Fitting a nanobody to a tyrosine-bearing patch of reactive intermediate/imine deaminase

A tyrosine sits in a surface loop of reactive intermediate/imine deaminase, offering a binder both an aromatic face and a hydroxyl. Here a script mutates a nanobody against that site, always building on the best design so far. All structures and binding effects are computed estimates that would need confirming in the lab.

Target: MSRQVIHTENAPAAIGTYSQAILVDNTLYLSGQIGLDPYSMELVEGIEAQIRRVFDNLKAVCEAAGGSLADIAKLNIFLTDLSNFQLVNQIMGEYFAQPYPARAALGVASLPKGALVEMDGIVIINQ

Starting nanobody: QVQLQESGGGLVQAGGSLRLSCAASGYTVSDYKHGWYRQAPGKEREFVAAIKRSGGTRYADSVKGRFTISRDNAKNTVYLQMNSLKPEDTAVYYCAAYDYRGGGGEYWGQGTQVTVSS

Predicted starting complex, target first:
Amino acid sequence: MSRQVIHTENAPAAIGTYSQAILVDNTLYLSGQIGLDPYSMELVEGIEAQIRRVFDNLKAVCEAAGGSLADIAKLNIFLTDLSNFQLVNQIMGEYFAQPYPARAALGVASLPKGALVEMDGIVIINQ
Amino acid sequence: QVQLQESGGGLVQAGGSLRLSCAASGYTVSDYKHGWYRQAPGKEREFVAAIKRSGGTRYADSVKGRFTISRDNAKNTVYLQMNSLKPEDTAVYYCAAYDYRGGGGEYWGQGTQVTVSS
């Protein structure tokens, strides 16, 4: 069983006691991503911009592991306001093609740095 | 121990230039991403410029074309060249360094004052 820390400059730096992702054999475990800009380390403004930034950050980490967003098997979505779930669905159509990942969406009380959305997931990297 | 020390701030006339330095100790500048940030009194800190480990750069729209971030690996120093300065550039300027490895940190200098007179 191999275990590899995945990191990339194209996603926000992992500041704290976590990694951007861990790859165990061909399974990639993604840390939660919020809408931080990887250059400025500042939260982008507004729910739509944050959803797009989260997908861009997840995409960058998947690519660092040799995969893509298409390799996400399970996507977990955390929103401070579940009414924004329909906007997540709309934007997912720009980032994903069928078949879509398995998915869960939850309302949460708050997210780090006052973020409006966070997502994590499990990726299967096929060779 | 990671430490950052800014220098090169001061008073300058509008249209003038300054070069800020961020001297690093406890790490190699080419191994970290760096950024310059600024904070005017009563305002939130804002992003100015960043340089990746790979050398790629990015600038806030308000400074693009006027400011240049660079580094000198031999001197273990990151620079911000500020040209065509405006009164709205008046702020305390901070250097930051980011370690991307798991368990890494975010490190900040103490800041250097830049004042642009009209």
């Amino acid at each position: 069983m191999s275990r590899q820390v995945i990191h990339t400059e194209n996603a926000p730096a992992a500041i704290g006691t976590y990694s951007q992702a861990i790859l165990v054999d061909n399974t990639l475990y993604l840390s939660g991503q919020i809408g931080l800009d990887p250059y400025s380390m500042e939260l982008v403004e507004g729910i739509e911009a944050q959803i797009r930034r989260v997908f861009d950050n997840l995409k960058a980490v998947c690519e660092a592991a040799g995969g893509s967003l298409a390799d996400i098997a399970k996507l977990n979505i955390f929103l401070t306001d579940l009414s924004n779930f329909q906007l997540v669905n709309q934007i997912m159509g720009e980032y994903f093609a069928q078949p879509y990942p398995a998915r869960a969406a939850l309302g949460v009380a708050s997210l780090p740095k006052g973020a409006l959305v966070e997502m994590d997931g499990i990726v299967i990297i096929n060779q | 121990q990671v430490q950052l020390q800014e220098s090169g701030g001061g008073l300058v006339q509008a249209g003038g230039s300054l070069r800020l330095s961020c001297a690093a100790s406890g790490y190699t500048v080419s191994d970290y991403k760096h950024g310059w940030y600024r904070q005017a009194p009563g305002k939130e800190r804002e992003f100015v410029a960043a340089i990746k480990r790979s050398g790629g750069t990015r600038y806030a729209d308000s400074v693009k074309g006027r400011f240049t971030i660079s580094r000198d690996n031999a001197k273990n120093t990151v620079y911000l060249q500020m040209n065509s300065l405006k009164p709205e550039d008046t702020a305390v300027y901070y250097c930051a360094a980011y370690d991307y490895r798991g368990g890494g940190g975010e490190y900040w200098g103490q800041g250097t004052q830049v004042t642009v007179s009209s």

Numbering runs sequentially along each chain, with no antibody scheme, and mutations are always in the nanobody. At the start, its CDR1, CDR2 and framework surround the target's Tyr39 and Ser40. CDR2 also reaches the target's Glu9, while CDR3 lies along target residues Ala13 to Gly16.

What is the expected affinity change for Ala50 to Gln, Tyr98 to Phe and Gly105 to Ser?

Prediction: a large decrease. In the starting design, CDR2's Ala50 rests against the target's Tyr39, while in CDR3, Tyr98 lies on the target's Ile15 and Met41 and Gly105 grazes Ile15. The variant has no reliable placement. Crowding by glutamine or the missing hydroxyl could be responsible.

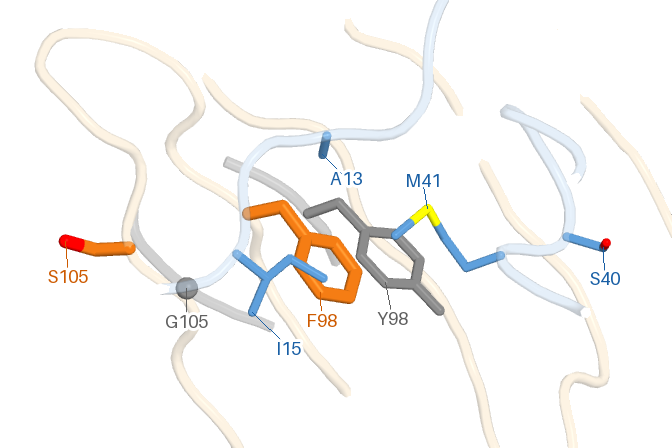
Tyr98 to Phe and Gly105 to Ser near the target's Ile15 and Met41, with old side chains gray, new ones orange and target residues blue. The close-ups each come from a single predicted structure, whose polar contacts are dashed; only those that persist from model to model count as bonds in the text.

Would you expect Arg58 to Asn, Tyr98 to Leu and Gly102 to Ser to help engage the target?

Prediction: no, they should greatly hinder engagement. CDR2's Arg58 forms a salt bridge with the target's Asp37, which neutral asparagine cannot do. Leucine removes the ring at 98, and CDR3's Gly102 only brushes the target's Tyr18 and Ser19. No dependable pose emerges to separate these effects.

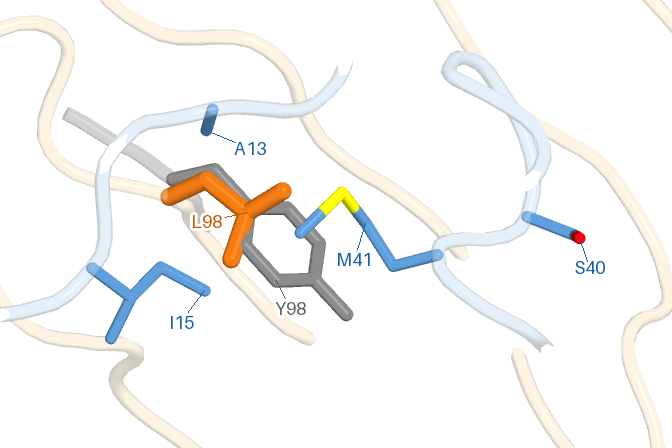
Tyr98 to Leu, overlaid on the earlier pose, near the target's Ile15 and Met41.

Is predicted binding worse or better with Glu106 to Ile?

Prediction: worse. CDR3's Glu106 leans on the target's Ile15, so a hydrophobic replacement looks reasonable, yet the pose becomes uncertain. The contacts don't explain why.

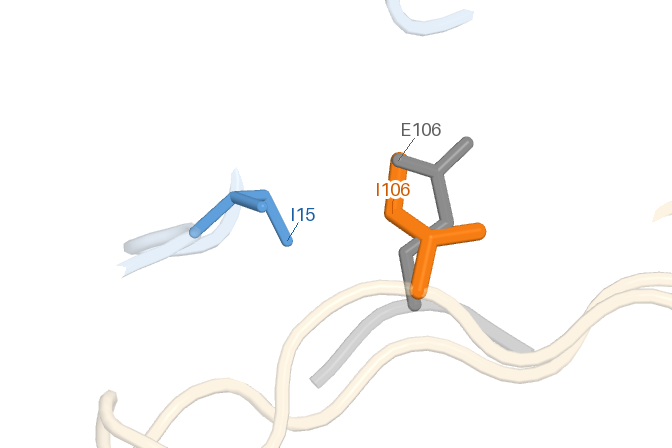
Glu106 to Ile beside the target's Ile15.

Where do Lys52 to Asp, Tyr100 to Asn and Gly105 to Tyr belong: stronger binder, weaker binder or no change?

Prediction: much weaker binder. CDR2's Lys52 lies against the target's Glu9 and Tyr39 and hydrogen-bonds to Asn10. CDR3's Tyr100 covers the target's Glu9 and Ala13. The variant finds no convincing fit, perhaps because it puts an acid near Glu9, removes a ring and adds bulk at 105.

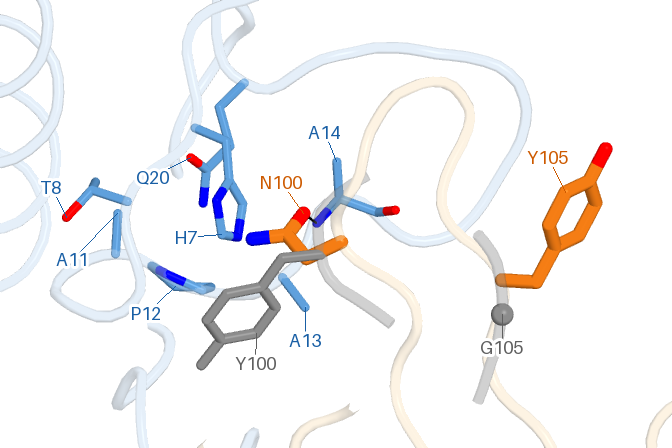
Tyr100 to Asn and Gly105 to Tyr, with target residues including Thr8, Ala13 and Ala14.

Could Asp99 to Leu give a tighter hold?

Prediction: no, a far looser one. CDR3's Asp99 hardly meets the target's Ala13 and Ala14, yet leucine leaves the complex unresolved. The acid may support the loop's own shape.

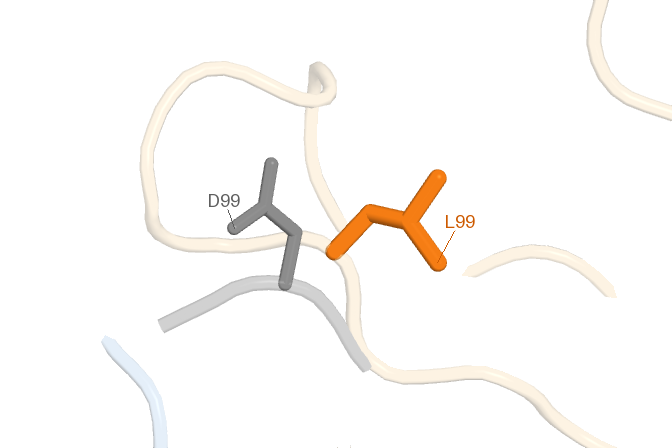
Asp99 to Leu, overlaid on the earlier pose, with no target residue close enough to draw.

Would I regret ordering Arg58 to Trp with Gly105 to Leu?

Prediction: probably; binding gets worse. Tryptophan gives up the salt bridge to the target's Asp37, and leucine replaces a flexible glycine near its Ile15. With no trustworthy pose, either could be the cause.

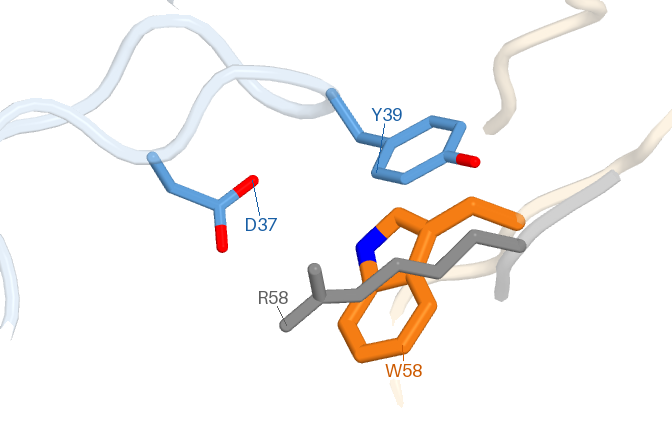
Arg58 to Trp beside the target's Asp37 and Tyr39.

What affinity change is expected from Lys52 to Arg, Arg58 to Tyr and Arg101 to Gly?

Prediction: none to speak of. Arg52 keeps lysine's contacts, and Tyr58 still meets the target's Tyr39 but loses the salt bridge. CDR3's position 101 gives up a faint touch on the target's His7. Elsewhere, the nanobody's Ser54 and Gly104 lose backbone hydrogen bonds while some new packing appears, so gains may offset losses. The starting design remains the best so far.

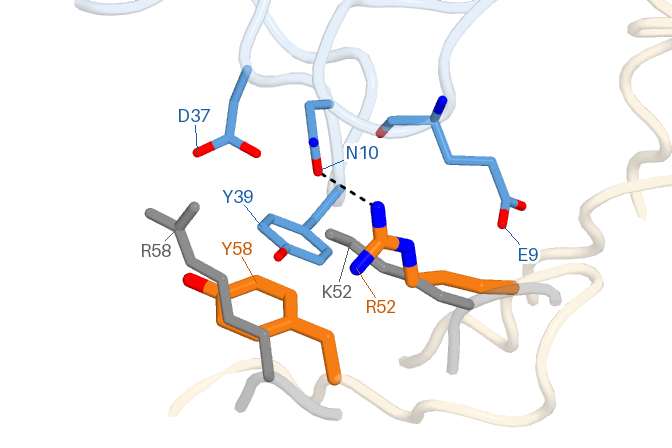
Lys52 to Arg and Arg58 to Tyr with the target's Glu9, Asn10, Asp37 and Tyr39.

Would you expect Tyr98 to Asp to help the nanobody engage?

Prediction: no, it should hinder engagement badly. A short, charged side chain replaces the ring lying on the target's Ile15 and Met41, and no reliable pose remains. This lone mutation suggests that the greasy patch needs a large, uncharged partner.

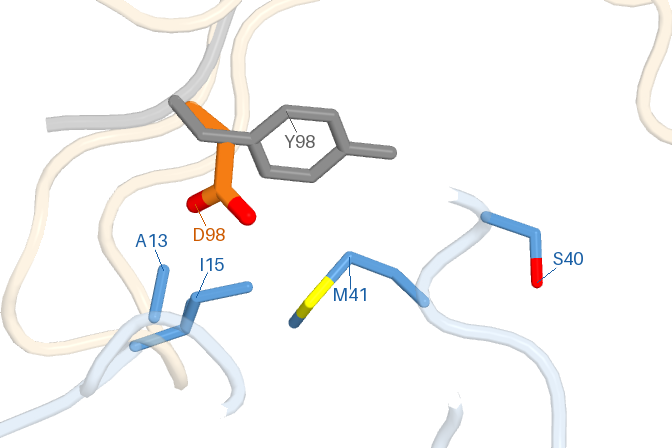
Tyr98 to Asp, overlaid on the earlier pose, near the target's Ile15 and Met41.

Is modelled binding worse or better with Arg58 to Tyr and Tyr100 to Thr?

Prediction: worse, with the placement in doubt. Threonine probably cannot cover the target's Glu9 and Ala13 as the ring does. Tyr58 was tolerated earlier, but in different company, so the lost salt bridge may also matter.

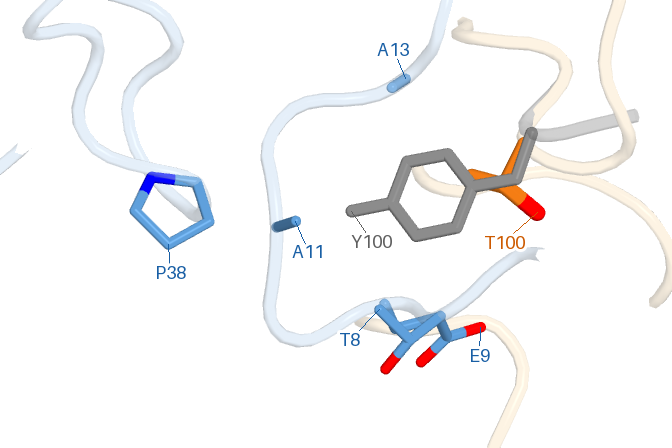
Tyr100 to Thr near the target's Thr8, Glu9 and Ala13.

Which bin fits Arg53 to Pro: stronger binder, weaker binder or no change?

Prediction: stronger binder. This CDR2 position loses its backbone hydrogen bond to the target's Glu9 but stays nestled against it, and the nanobody's Lys33 gains contact with the target's Pro38. Proline restricts the backbone and may hold the loop in a useful shape. This becomes the best design so far.

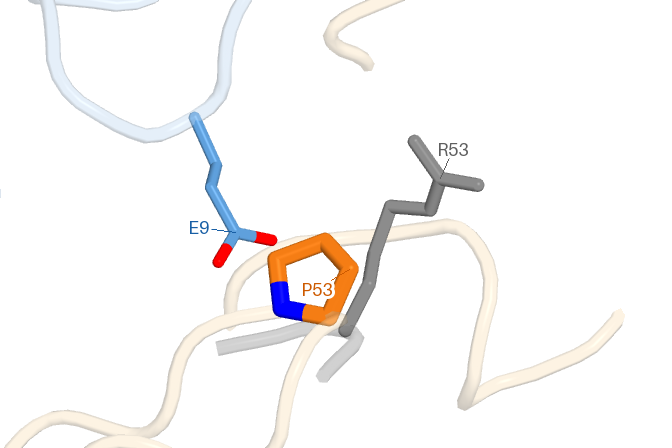
Arg53 to Pro beside the target's Glu9.

Could Ser54 to Asn and Arg101 to Lys tighten the hold?

Prediction: no, they loosen it greatly. CDR2's Ser54 now hydrogen-bonds to the target's Glu9 through both backbone and side chain, whereas Arg101 only skims the target's His7. The variant has no settled pose. Disturbing the serine's bonds is a plausible cause, though it is not tested alone.

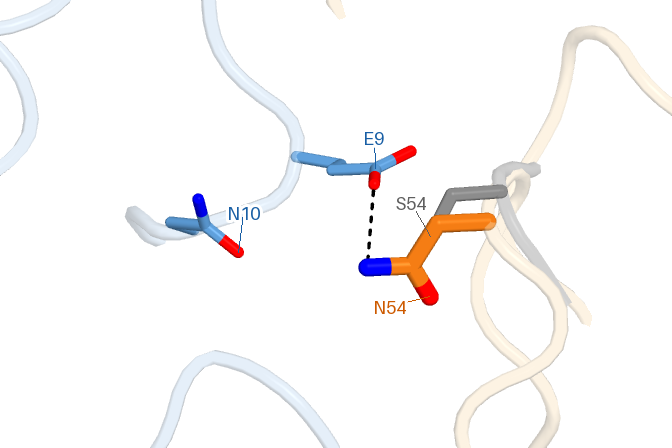
Ser54 to Asn near the target's Glu9 and Asn10.

Is Lys33 to Val with Ser54 to Tyr something I'd regret ordering?

Prediction: probably; binding gets much worse. CDR1's Lys33 hydrogen-bonds to the backbone of the target's Pro38 and lies along Pro38, Tyr39 and Met41. No credible complex emerges. Valine may be too short there, or tyrosine too large for serine's place by the target's Glu9.

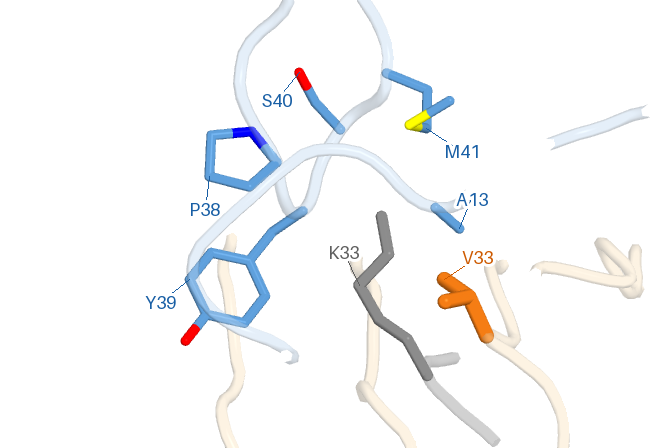
Lys33 to Val near the target's Pro38, Tyr39 and Met41.

What is the expected affinity change for Lys33 to Leu with Thr57 to Ile?

Prediction: a large increase. Leu33 keeps only the contact with the target's Met41, and the nanobody's Lys52 loses a hydrogen bond to the target's Tyr39. CDR2's position 57 just grazes Tyr39 before and after. Leucine may suit methionine by sparing the cost of burying a charge, although isoleucine could contribute too. Both mutations carry forward.

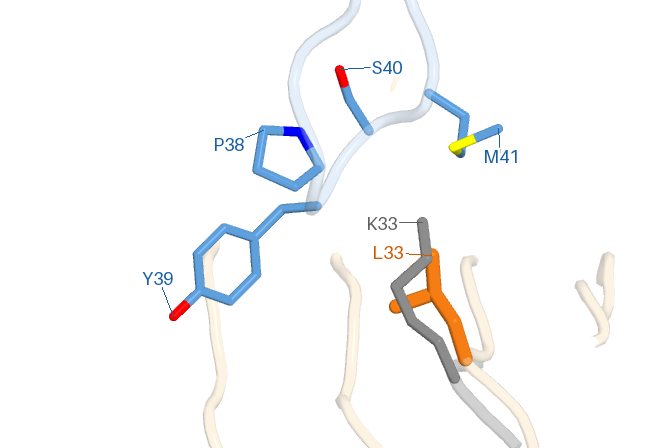
Lys33 to Leu near the target's Pro38, Tyr39 and Met41.

Would you expect Leu33 to Lys with Tyr98 to Glu to help engagement?

Prediction: no, they should hinder it severely. Both original side chains touch the target's Met41, and Tyr98 also covers Ile15. With charges in their place, the pose is undetermined, consistent with this patch preferring nonpolar contact.

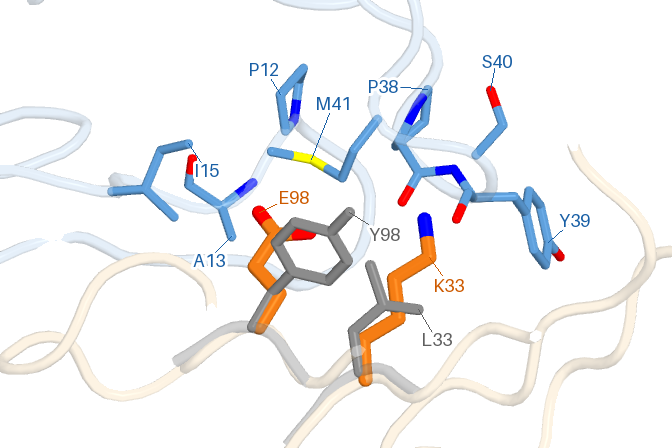
Tyr98 to Glu and Leu33 to Lys, overlaid on the earlier pose, near the target's Ile15, Tyr39 and Met41.

Is predicted binding worse or better with Gly56 to Ser, Arg58 to Lys and Asp99 to Glu?

Prediction: better. Where CDR2's glycine scarcely reached the target's Tyr39, Ser56 presses against it and makes a hydrogen bond. Lys58 preserves the salt bridge and Tyr39 contact, and Glu99 remains peripheral and acidic. Leu33 gains contact with Tyr39, while Lys52 loses its bond to the target's Asn10. Serine offers the clearest explanation, but is not isolated. All three mutations are kept.

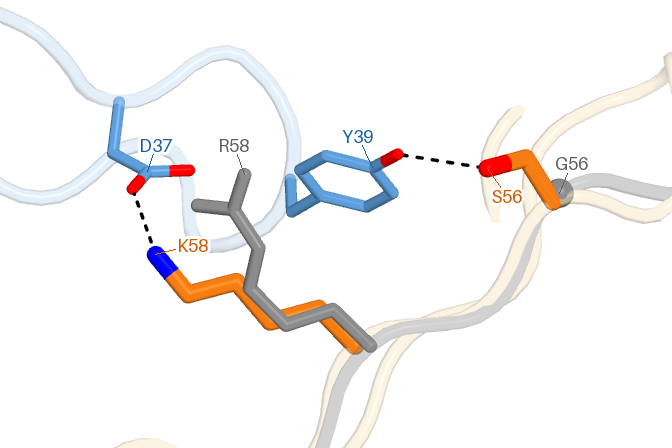
Arg58 to Lys and Gly56 to Ser beside the target's Asp37 and Tyr39.

That makes this the best design overall, with a confidently modelled interface and predicted binding far better than at the start. It carries Leu33, Pro53, Ser56, Ile57, Lys58 and Glu99.

Final nanobody: QVQLQESGGGLVQAGGSLRLSCAASGYTVSDYLHGWYRQAPGKEREFVAAIKPSGSIKYADSVKGRFTISRDNAKNTVYLQMNSLKPEDTAVYYCAAYEYRGGGGEYWGQGTQVTVSS

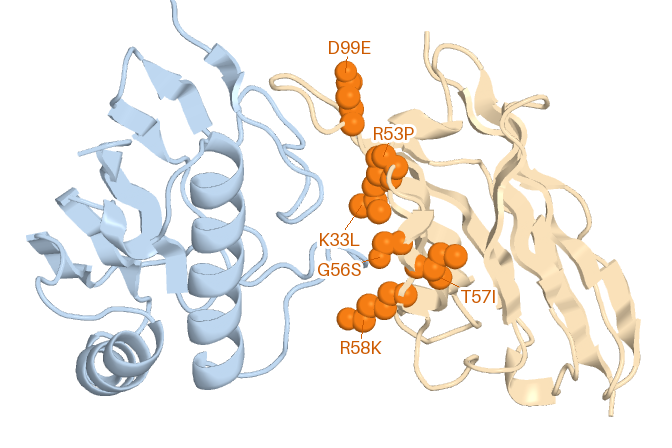
The final complex, with the target pale blue, the nanobody pale orange and side chains that differ from the start as orange spheres.

The predictions favor surrounding the target's Tyr39 with leucine at nanobody position 33, alanine at 50, a long basic side chain at 52, serine at 56 and a positive charge at 58 that also reaches the target's Asp37. For the target's Glu9, they favor Pro53, a small hydrogen-bonding Ser54 and the ring of Tyr100. The target's Ile15 and Met41 appear to want Tyr98, supported by Glu106 and Leu33 respectively. Framework Tyr37 and Phe47 meet the target's Ser40, and Gly103 and Gly104 bond backbone to backbone with its Gly16, though none of these is varied.

The clearest things to avoid are aspartate at 98, leucine at 99 and isoleucine at 106, each of which lowers predicted binding alone. Evidence from combined mutations also cautions against shrinking Tyr100, enlarging Ser54 or Gly105, and placing an acid at 52.